# Nanobody substitutions at the C-terminal helix of a Robiginitomaculaceae regulator

An aspartate sits among leucines and alanines on the C-terminal helix of the target, a DNA-binding transcriptional regulator from Robiginitomaculaceae (the sequence may cover only one domain). The binder is a 123-residue nanobody. Nothing here has been tested at the bench: the structures and all effects on binding are computed.

Target: MTDISLNELCDALSRIDETEAMRSVLIDLCTPAELRVLSERWRVAQMLAEGEKSYREISAETGVSTTTIGRVSRFLKDEPHGGYRLLLDARALETKI

Starting nanobody: QVQLVETGGGLVQAGGSLRLSCVASGGSISDYNMGWFRQAPGKERDFVAGILKRLDSTYYQDSVKGRFTISRDNAKNTVYLQMNSLKPEDTAVYYCKAFKRDKKNLGKIYEVWGRGTLVTVSS

The predicted pose of the binder on its target:
Amino acid sequence: MTDISLNELCDALSRIDETEAMRSVLIDLCTPAELRVLSERWRVAQMLAEGEKSYREISAETGVSTTTIGRVSRFLKDEPHGGYRLLLDARALETKI
Amino acid sequence: QVQLVETGGGLVQAGGSLRLSCVASGGSISDYNMGWFRQAPGKERDFVAGILKRLDSTYYQDSVKGRFTISRDNAKNTVYLQMNSLKPEDTAVYYCKAFKRDKKNLGKIYEVWGRGTLVTVSS
């Protein structure tokens, strides 16, 4: 995937600000297997950010391998691109606690 | 650690504008995600606007989009909320919030609130 091609996709997606519209776009862009993997990674990232469960507990609850959970955890902690942190912090912005 | 003080509140006519300031001390705002919340009488404290540390990405409650603008000035250690086209429904105490996640324990959030500044919008 070239930088130009990825940037064009990102530009298109960034104009979507409604959940149902985003759902429609993702369903069209992705296979069902790709959607499942993306959804699993996001769920794992959220569970890791809660800080309450071990990799084994998360794996038992989600069906996701501990290898995949470890990879998500490394991306969260090392922030090679910062994408998970961006999404988690955006959600946390709105929390009034 | 960091301490936040809001200023700029007051009484304003509907359609008017105010700029709120949140001045930080005891730490740099460049290390924090920053936000504005508001609490109307008898209501819960609600999100208004936020600006993330990463990329200065901004987020707004739907009811204020296009009218309010959040910004940060790291040199002055200050976060602003420019409020235009104010409505009586915007009447509330406005609070500044700063938070960051622990590097090792991502479930641990360090957050700080300011004391608030009252905004009253009369019809």
């Amino acid at each position: 995937m070239t930088d130009i091609s990825l940037n064009e996709l990102c530009d298109a997606l960034s104009r979507i600000d409604e959940t149902e519209a985003m759902r429609s776009v993702l369903i069209d862009l992705c296979t069902p297997a790709e959607l499942r993997v993306l959804s699993e990674r996001w769920r794992v990232a959220q569970m890791l950010a809660e800080g309450e469960k071990s990799y084994r507990e998360i794996s038992a609850e989600t069906g996701v391998s501990t290898t995949t959970i470890g990879r998500v955890s490394r991306f969260l902690k090392d922030e090679p691109h910062g994408g998970y942190r961006l999404l988690l912090d955006a959600r946390a912005l709105e929390t009034k606690i | 650690q960091v301490q936040l003080v809001e200023t700029g509140g007051g009484l304003v006519q509907a359609g008017g504008s105010l700029r709120l300031s949140c001045v930080a001390s005891g730490g740099s705002i460049s290390d924090y995600n920053m936000g504005w919340f508001r609490q109307a009488p008898g209501k819960e404290r609600d999100f208004v606007a936020g600006i993330l540390k990463r990329l200065d990405s901004t987020y707004y409650q739907d009811s204020v989009k296009g009218r309010f603008t959040i910004s940060r000035d790291n040199a002055k250690n200050t976060v602003y909320l420019q409020m235009n086209s104010l409505k009586p429904e915007d009447t509330a105490v406005y609070y500044c919030k700063a938070f960051k996640r622990d590097k090792k324990n991502l479930g641990k959030i360090y957050e700080v609130w300011g004391r608030g500044t009252l905004v009253t919008v009369s019809s």

Numbering runs sequentially along each chain and follows no antibody scheme. The target's aspartate is D89, flanked by L86, L88, A90, A92 and L93. Nanobody loops CDR1, CDR2 and CDR3 meet this helix, while framework residues cover its end and the tail, target E94 to I97. All substitutions are in the nanobody. Each candidate is built on, and compared with, the parent sequence, meaning the best design up to that point.

## The helix face around D89 and L93

The first candidate, L52F + D102R, is expected to hurt binding severely. In the parent sequence, L52 of CDR2 lies against target L86, D89, A90 and L93, while D102 of CDR3 only grazes target R85. The candidate cannot be placed reliably on the target. A rigid ring may fit the leucine's space poorly, or the new arginine may be repelled by R85.

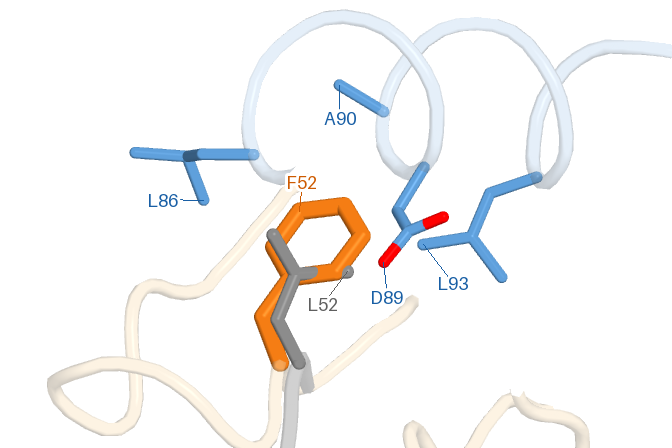
L52F beside target L86, D89, A90 and L93, with the old side chain in gray, the new one in orange and target residues in blue. In every panel, a dashed line is a polar contact in that particular model; the discussion ignores those that don't recur across predictions.

With G50I + L52I, computed binding goes down sharply. Nanobody G50 just reaches target L93, next to the patch covered by L52. No dependable binding geometry emerges, although both replacements are hydrophobic. Isoleucine adds bulk at position 50 and moves the branch at position 52 closer to the backbone, and either change could crowd the helix.

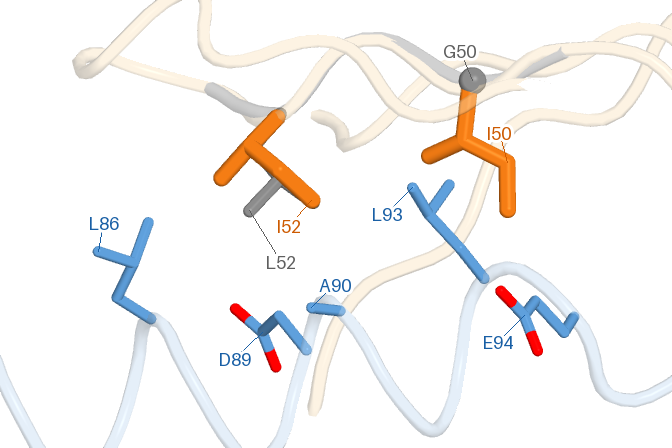
G50I + L52I laid onto the parent's pose, near target L86, D89, A90, L93 and E94.

F99L + R101K is expected to hurt. Nanobody F99 rests on target D89, A92 and L93, and R101 forms a salt bridge with D89 and a hydrogen bond to the target's L88 backbone. The substitutions preserve hydrophobicity and charge, yet the arrangement of the complex becomes uncertain. Leucine offers less surface than phenylalanine, and lysine may be unable to bridge both partners as a guanidinium group does.

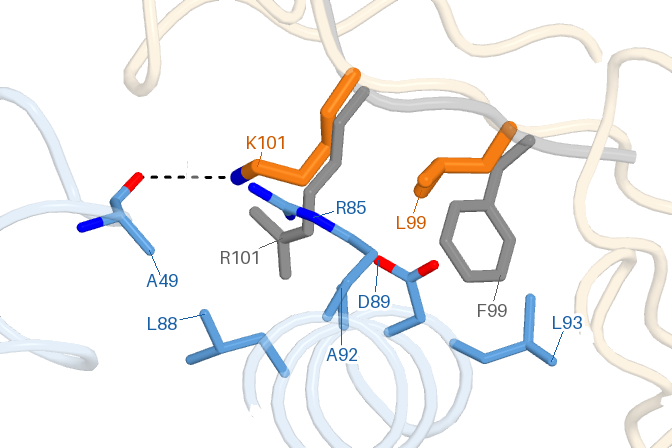
F99L + R101K with target R85, L88, D89, A92 and L93.

Computed binding falls steeply for L52R + R101Y. The pair puts a charge on the largely nonpolar patch beneath L52 and removes the charge that pairs with target D89. Either could account for the loss, and the modelled complex is too uncertain to tell them apart.

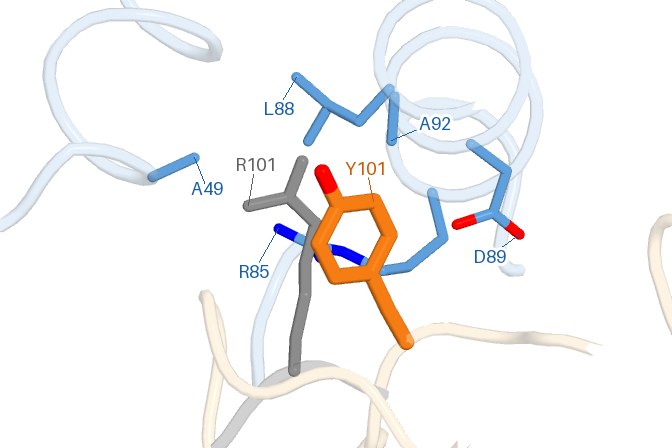
R101Y near target R85, L88, D89 and A92.

M34W + G50Y is also expected to do considerable harm. Both original residues have only marginal contact with target L93, and the candidate finds no well-defined position on the target. Marginal contact need not mean spare room: methionine at this position usually points into the nanobody core, where tryptophan could disturb the fold, and tyrosine may collide with the helix.

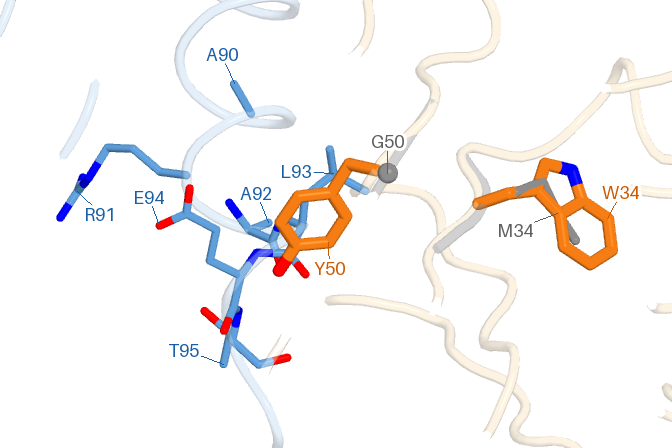
M34W + G50Y superimposed on the parent's pose, beside target A90 through T95.

## Contacts near L86, the H81 loop and D89

S57L + L106P is expected to help. Nanobody S57 scarcely reaches target L86, whereas L57 settles against it. In CDR3, L106 contacts target A49 and L76, and its proline replacement contacts L76 and K77. Nanobody R54 also gains a hydrogen bond to the target's G82 backbone, and the backbone of D102 gains one to R85. Better burial of L86 and a stiffer CDR3 are both plausible contributors. Both substitutions enter the parent sequence.

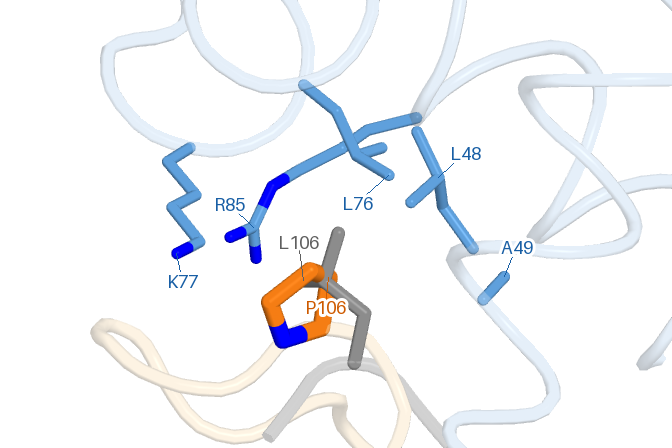
L106P among target L48, A49, L76, K77 and R85.

For N33Q + R54K, computed binding goes down. Nanobody Q33 keeps the hydrogen bond and packing that N33 has with target D89. K54 still bonds to the target's H81 backbone, but loses the bond to G82 and shifts its packing from G82 to L86. Elsewhere, nanobody Y59 leaves target L93, R101 loses its bond to L88, and E111 leaves I97. Arginine's forked tip may suit adjacent backbone carbonyls better than a single amine, although the longer Q33 could also displace the interface.

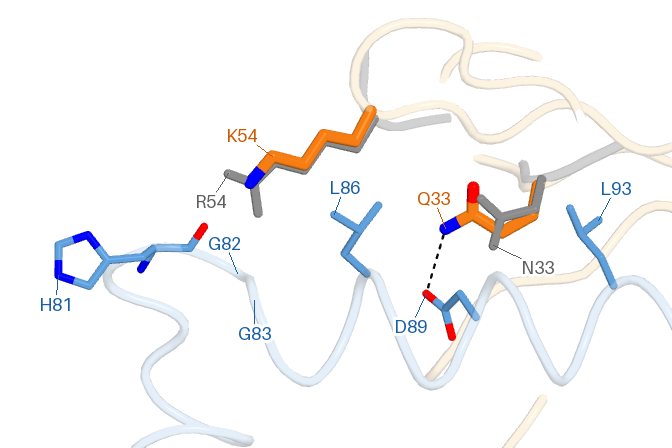
N33Q + R54K with target H81, G82, G83, L86, D89 and L93.

A large drop in computed binding follows G50W + R54Q. Glutamine is shorter than the arginine that reaches the target's H81 and G82 backbone, and it is uncharged. Tryptophan, like isoleucine and tyrosine before it, introduces bulk beside target L93. The candidate's placement is unresolved, a result consistent with limited room at position 50 but not proof of it.

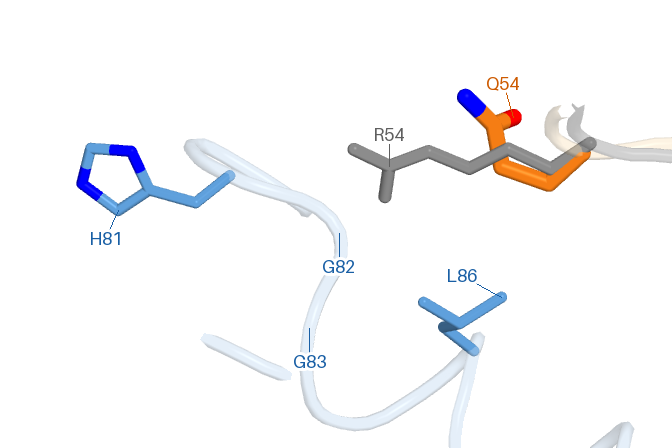
R54Q mapped onto the parent's pose, next to target H81, G82, G83 and L86.

N33F + F99W is expected to hurt substantially. Both nanobody positions adjoin target D89. Phenylalanine cannot supply the hydrogen bond of N33, and tryptophan needs more space than F99 occupies over A92 and L93. No trustworthy complex is obtained, so crowding and loss of the polar partner both remain possible causes.

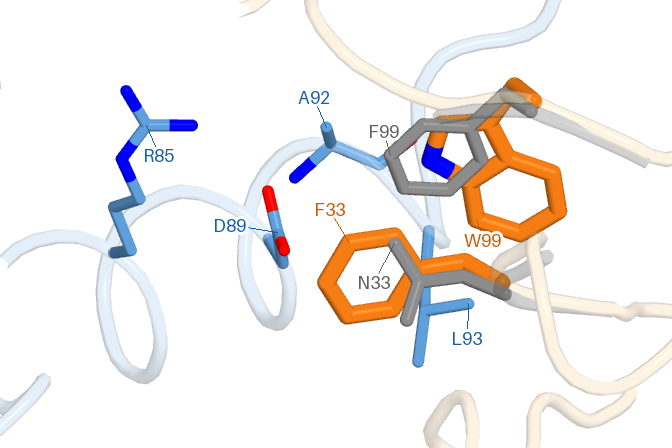
N33F + F99W overlaid on the parent's pose, with target R85, D89, A92 and L93.

Under L52T + R101I, computed binding goes far down. Threonine offers less nonpolar surface to the target helix than L52, and isoleucine can make neither of R101's polar contacts with target L88 and D89. How this candidate would sit is unclear, and the two effects cannot be separated.

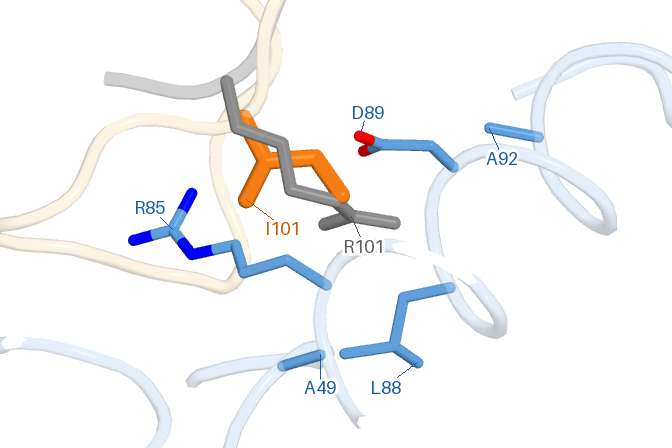
R101I beside target R85, L88, D89 and A92.

## CDR3 and the flanks of the helix

Computed binding goes up with K103E + G107A. By this stage nanobody G107 only brushes target L48 to G51, and the added methyl group gives A107 steady contact with A49. Position 103 keeps its backbone hydrogen bond to target R85. Glutamate may suit that positive neighborhood better than lysine, though no salt bridge appears. In CDR2, R54 moves its packing from target G82 to L86, and L52 loses contact with L86. The pair is carried into the parent sequence.

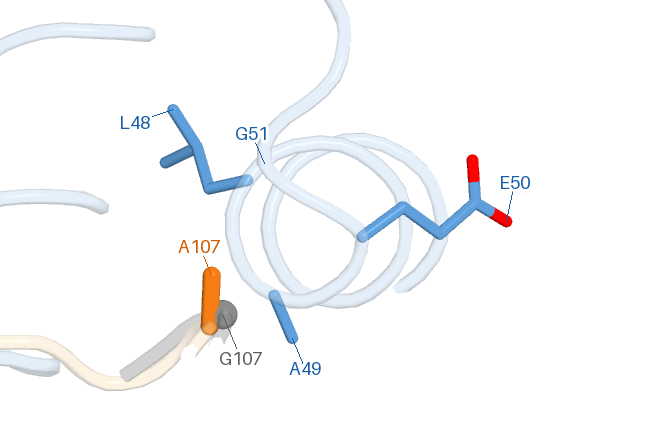
G107A with target L48, A49, E50 and G51.

L57P + R101Q is expected to hurt badly. Nanobody P57 still contacts target L86, but Q101 gives up the D89 salt bridge and the L88 backbone bond, instead bonding to and resting against R85. Nanobody R54 and D102 lose their bonds to target G82 and R85, respectively, and F37 leaves E94, although L52 regains L86 and R54 packs against G82 again. A neutral hydrogen bond seems a poor exchange for the arginine's contacts, and proline may also strain CDR2.

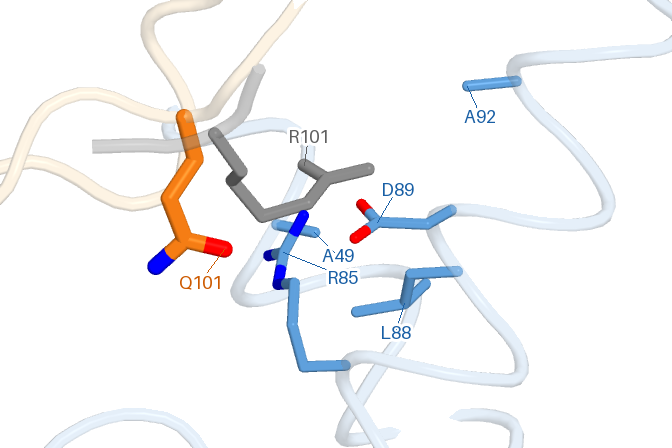
R101Q among target R85, L88, D89 and A92.

Y59W + D102E lowers computed binding. Nanobody W59 retains tyrosine's contacts with target A90 and L93 and adds packing and a hydrogen bond to E94, while E102 keeps the backbone bond to R85. Nanobody K97 gains a bond to the L93 backbone, and L52 returns to L86. However, F47 and L52 both lose target L93, and R54 trades its G82 hydrogen bond for packing. The larger ring may win its contacts by displacing neighbors from L93.

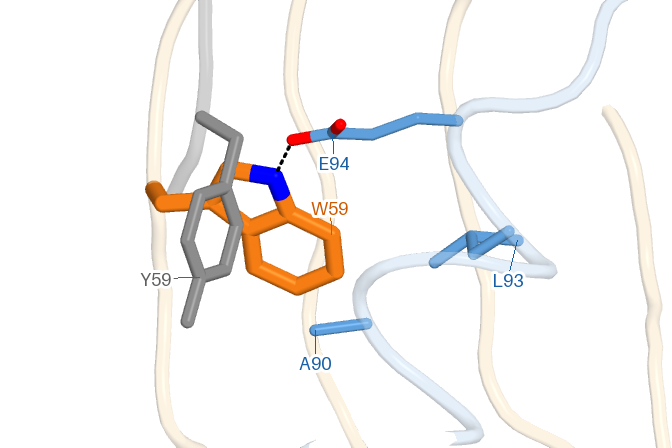
Y59W against target A90, L93 and E94.

The candidate E103V + A107I is expected to hurt. Nanobody I107 spreads over target L48, A49 and G51, where alanine meets only A49. V103, however, loses the backbone bond to target R85, and R101 loses its bond to L88. Since valine has the same backbone groups as glutamate, a shift of CDR3 is a likely explanation, and either branched residue could cause it.

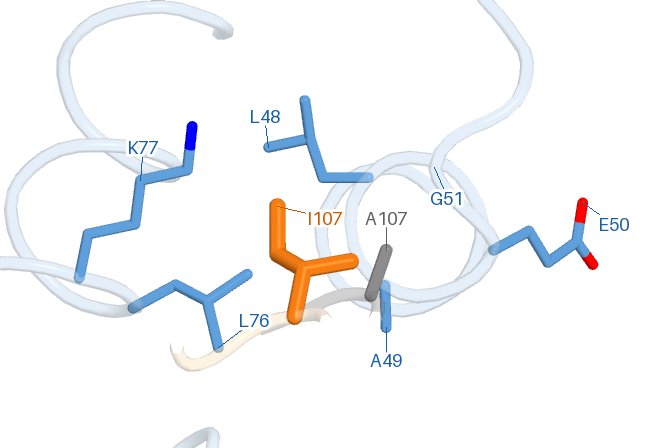
A107I near target L48 to G51, L76 and K77.

With R101P + P106K, computed binding goes down heavily. Nanobody P101 merely rests on target R85, without the links to D89 and L88. K106 forms a backbone hydrogen bond to R85 but abandons L76 and K77. In the framework, D46 gains a salt bridge to target K96, while F37 loses E94, T95 and K96. Changes this distant suggest that altering CDR3 shifts the whole nanobody.

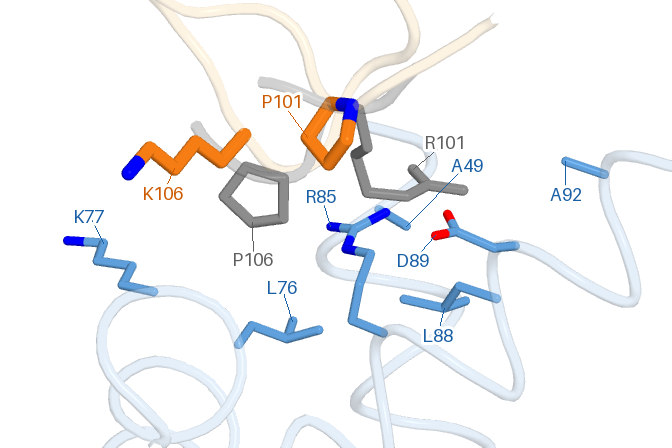
R101P + P106K with target A49, L76, K77, R85, L88, D89 and A92.

L55Y + E111V is expected to help. Nanobody L55 has no stable contact, whereas Y55 reaches target L86, and R54 returns its packing from L86 to G82. E111 by now only skims target I97, and V111 sits against it. Each substitution supplies a hydrophobic partner for a nonpolar target side chain, which plausibly explains the gain, though their shares are unknown. Both are retained.

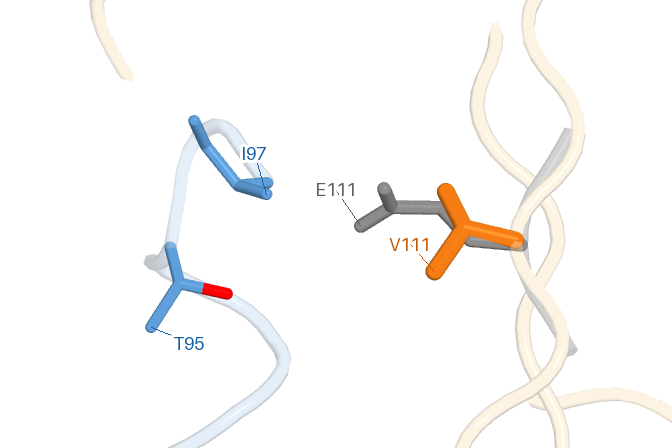
E111V beside target T95 and I97.

## The assembled interface

The best design carries L55Y + S57L + K103E + L106P + G107A + E111V. Its computed binding is far above that of the starting nanobody, and its interface is predicted with confidence.

Final nanobody: QVQLVETGGGLVQAGGSLRLSCVASGGSISDYNMGWFRQAPGKERDFVAGILKRYDLTYYQDSVKGRFTISRDNAKNTVYLQMNSLKPEDTAVYYCKAFKRDEKNPAKIYVVWGRGTLVTVSS

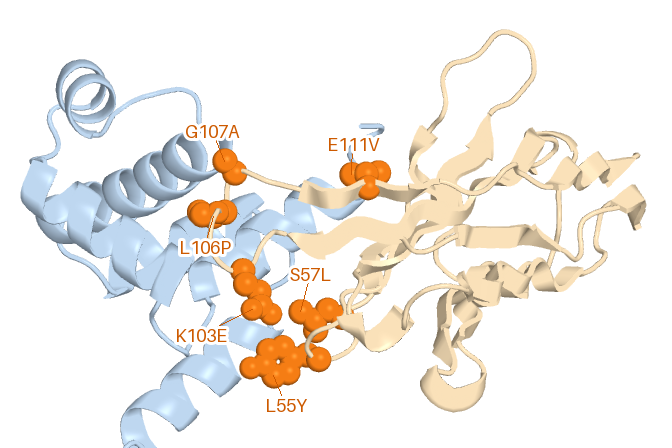
The final complex, with the target in pale blue, the nanobody in pale orange and side chains that differ from the start as orange spheres.

## What the target asks of a binder

The predictions favor a preserved center with additions at its edges. Because substitutions come in pairs, the preferences at individual positions are inferences.

Target D89 is best served by nanobody R101, which also bonds to the L88 backbone, and by the small polar N33. Every candidate replacing R101 lowers computed binding, even the one with lysine. The face around target L93 favors leucine at nanobody position 52, phenylalanine at 99, tyrosine at 59 and glycine at 50. Arginine at 54 suits the backbone of target H81 and G82. Framework F37, F47, E44 and W113 hold the helix end and tail throughout the retained designs, with E44 pairing with target K96.

At the edges, the predictions favor Y55 and L57 on target L86, V111 on I97, P106 against L76 and K77, and a small A107 on A49, with the backbones of D102 and E103 bonded to R85. They disfavor added bulk around target L93, removal of either anchoring arginine, and larger side chains that gain local contacts at the expense of those along the central helix.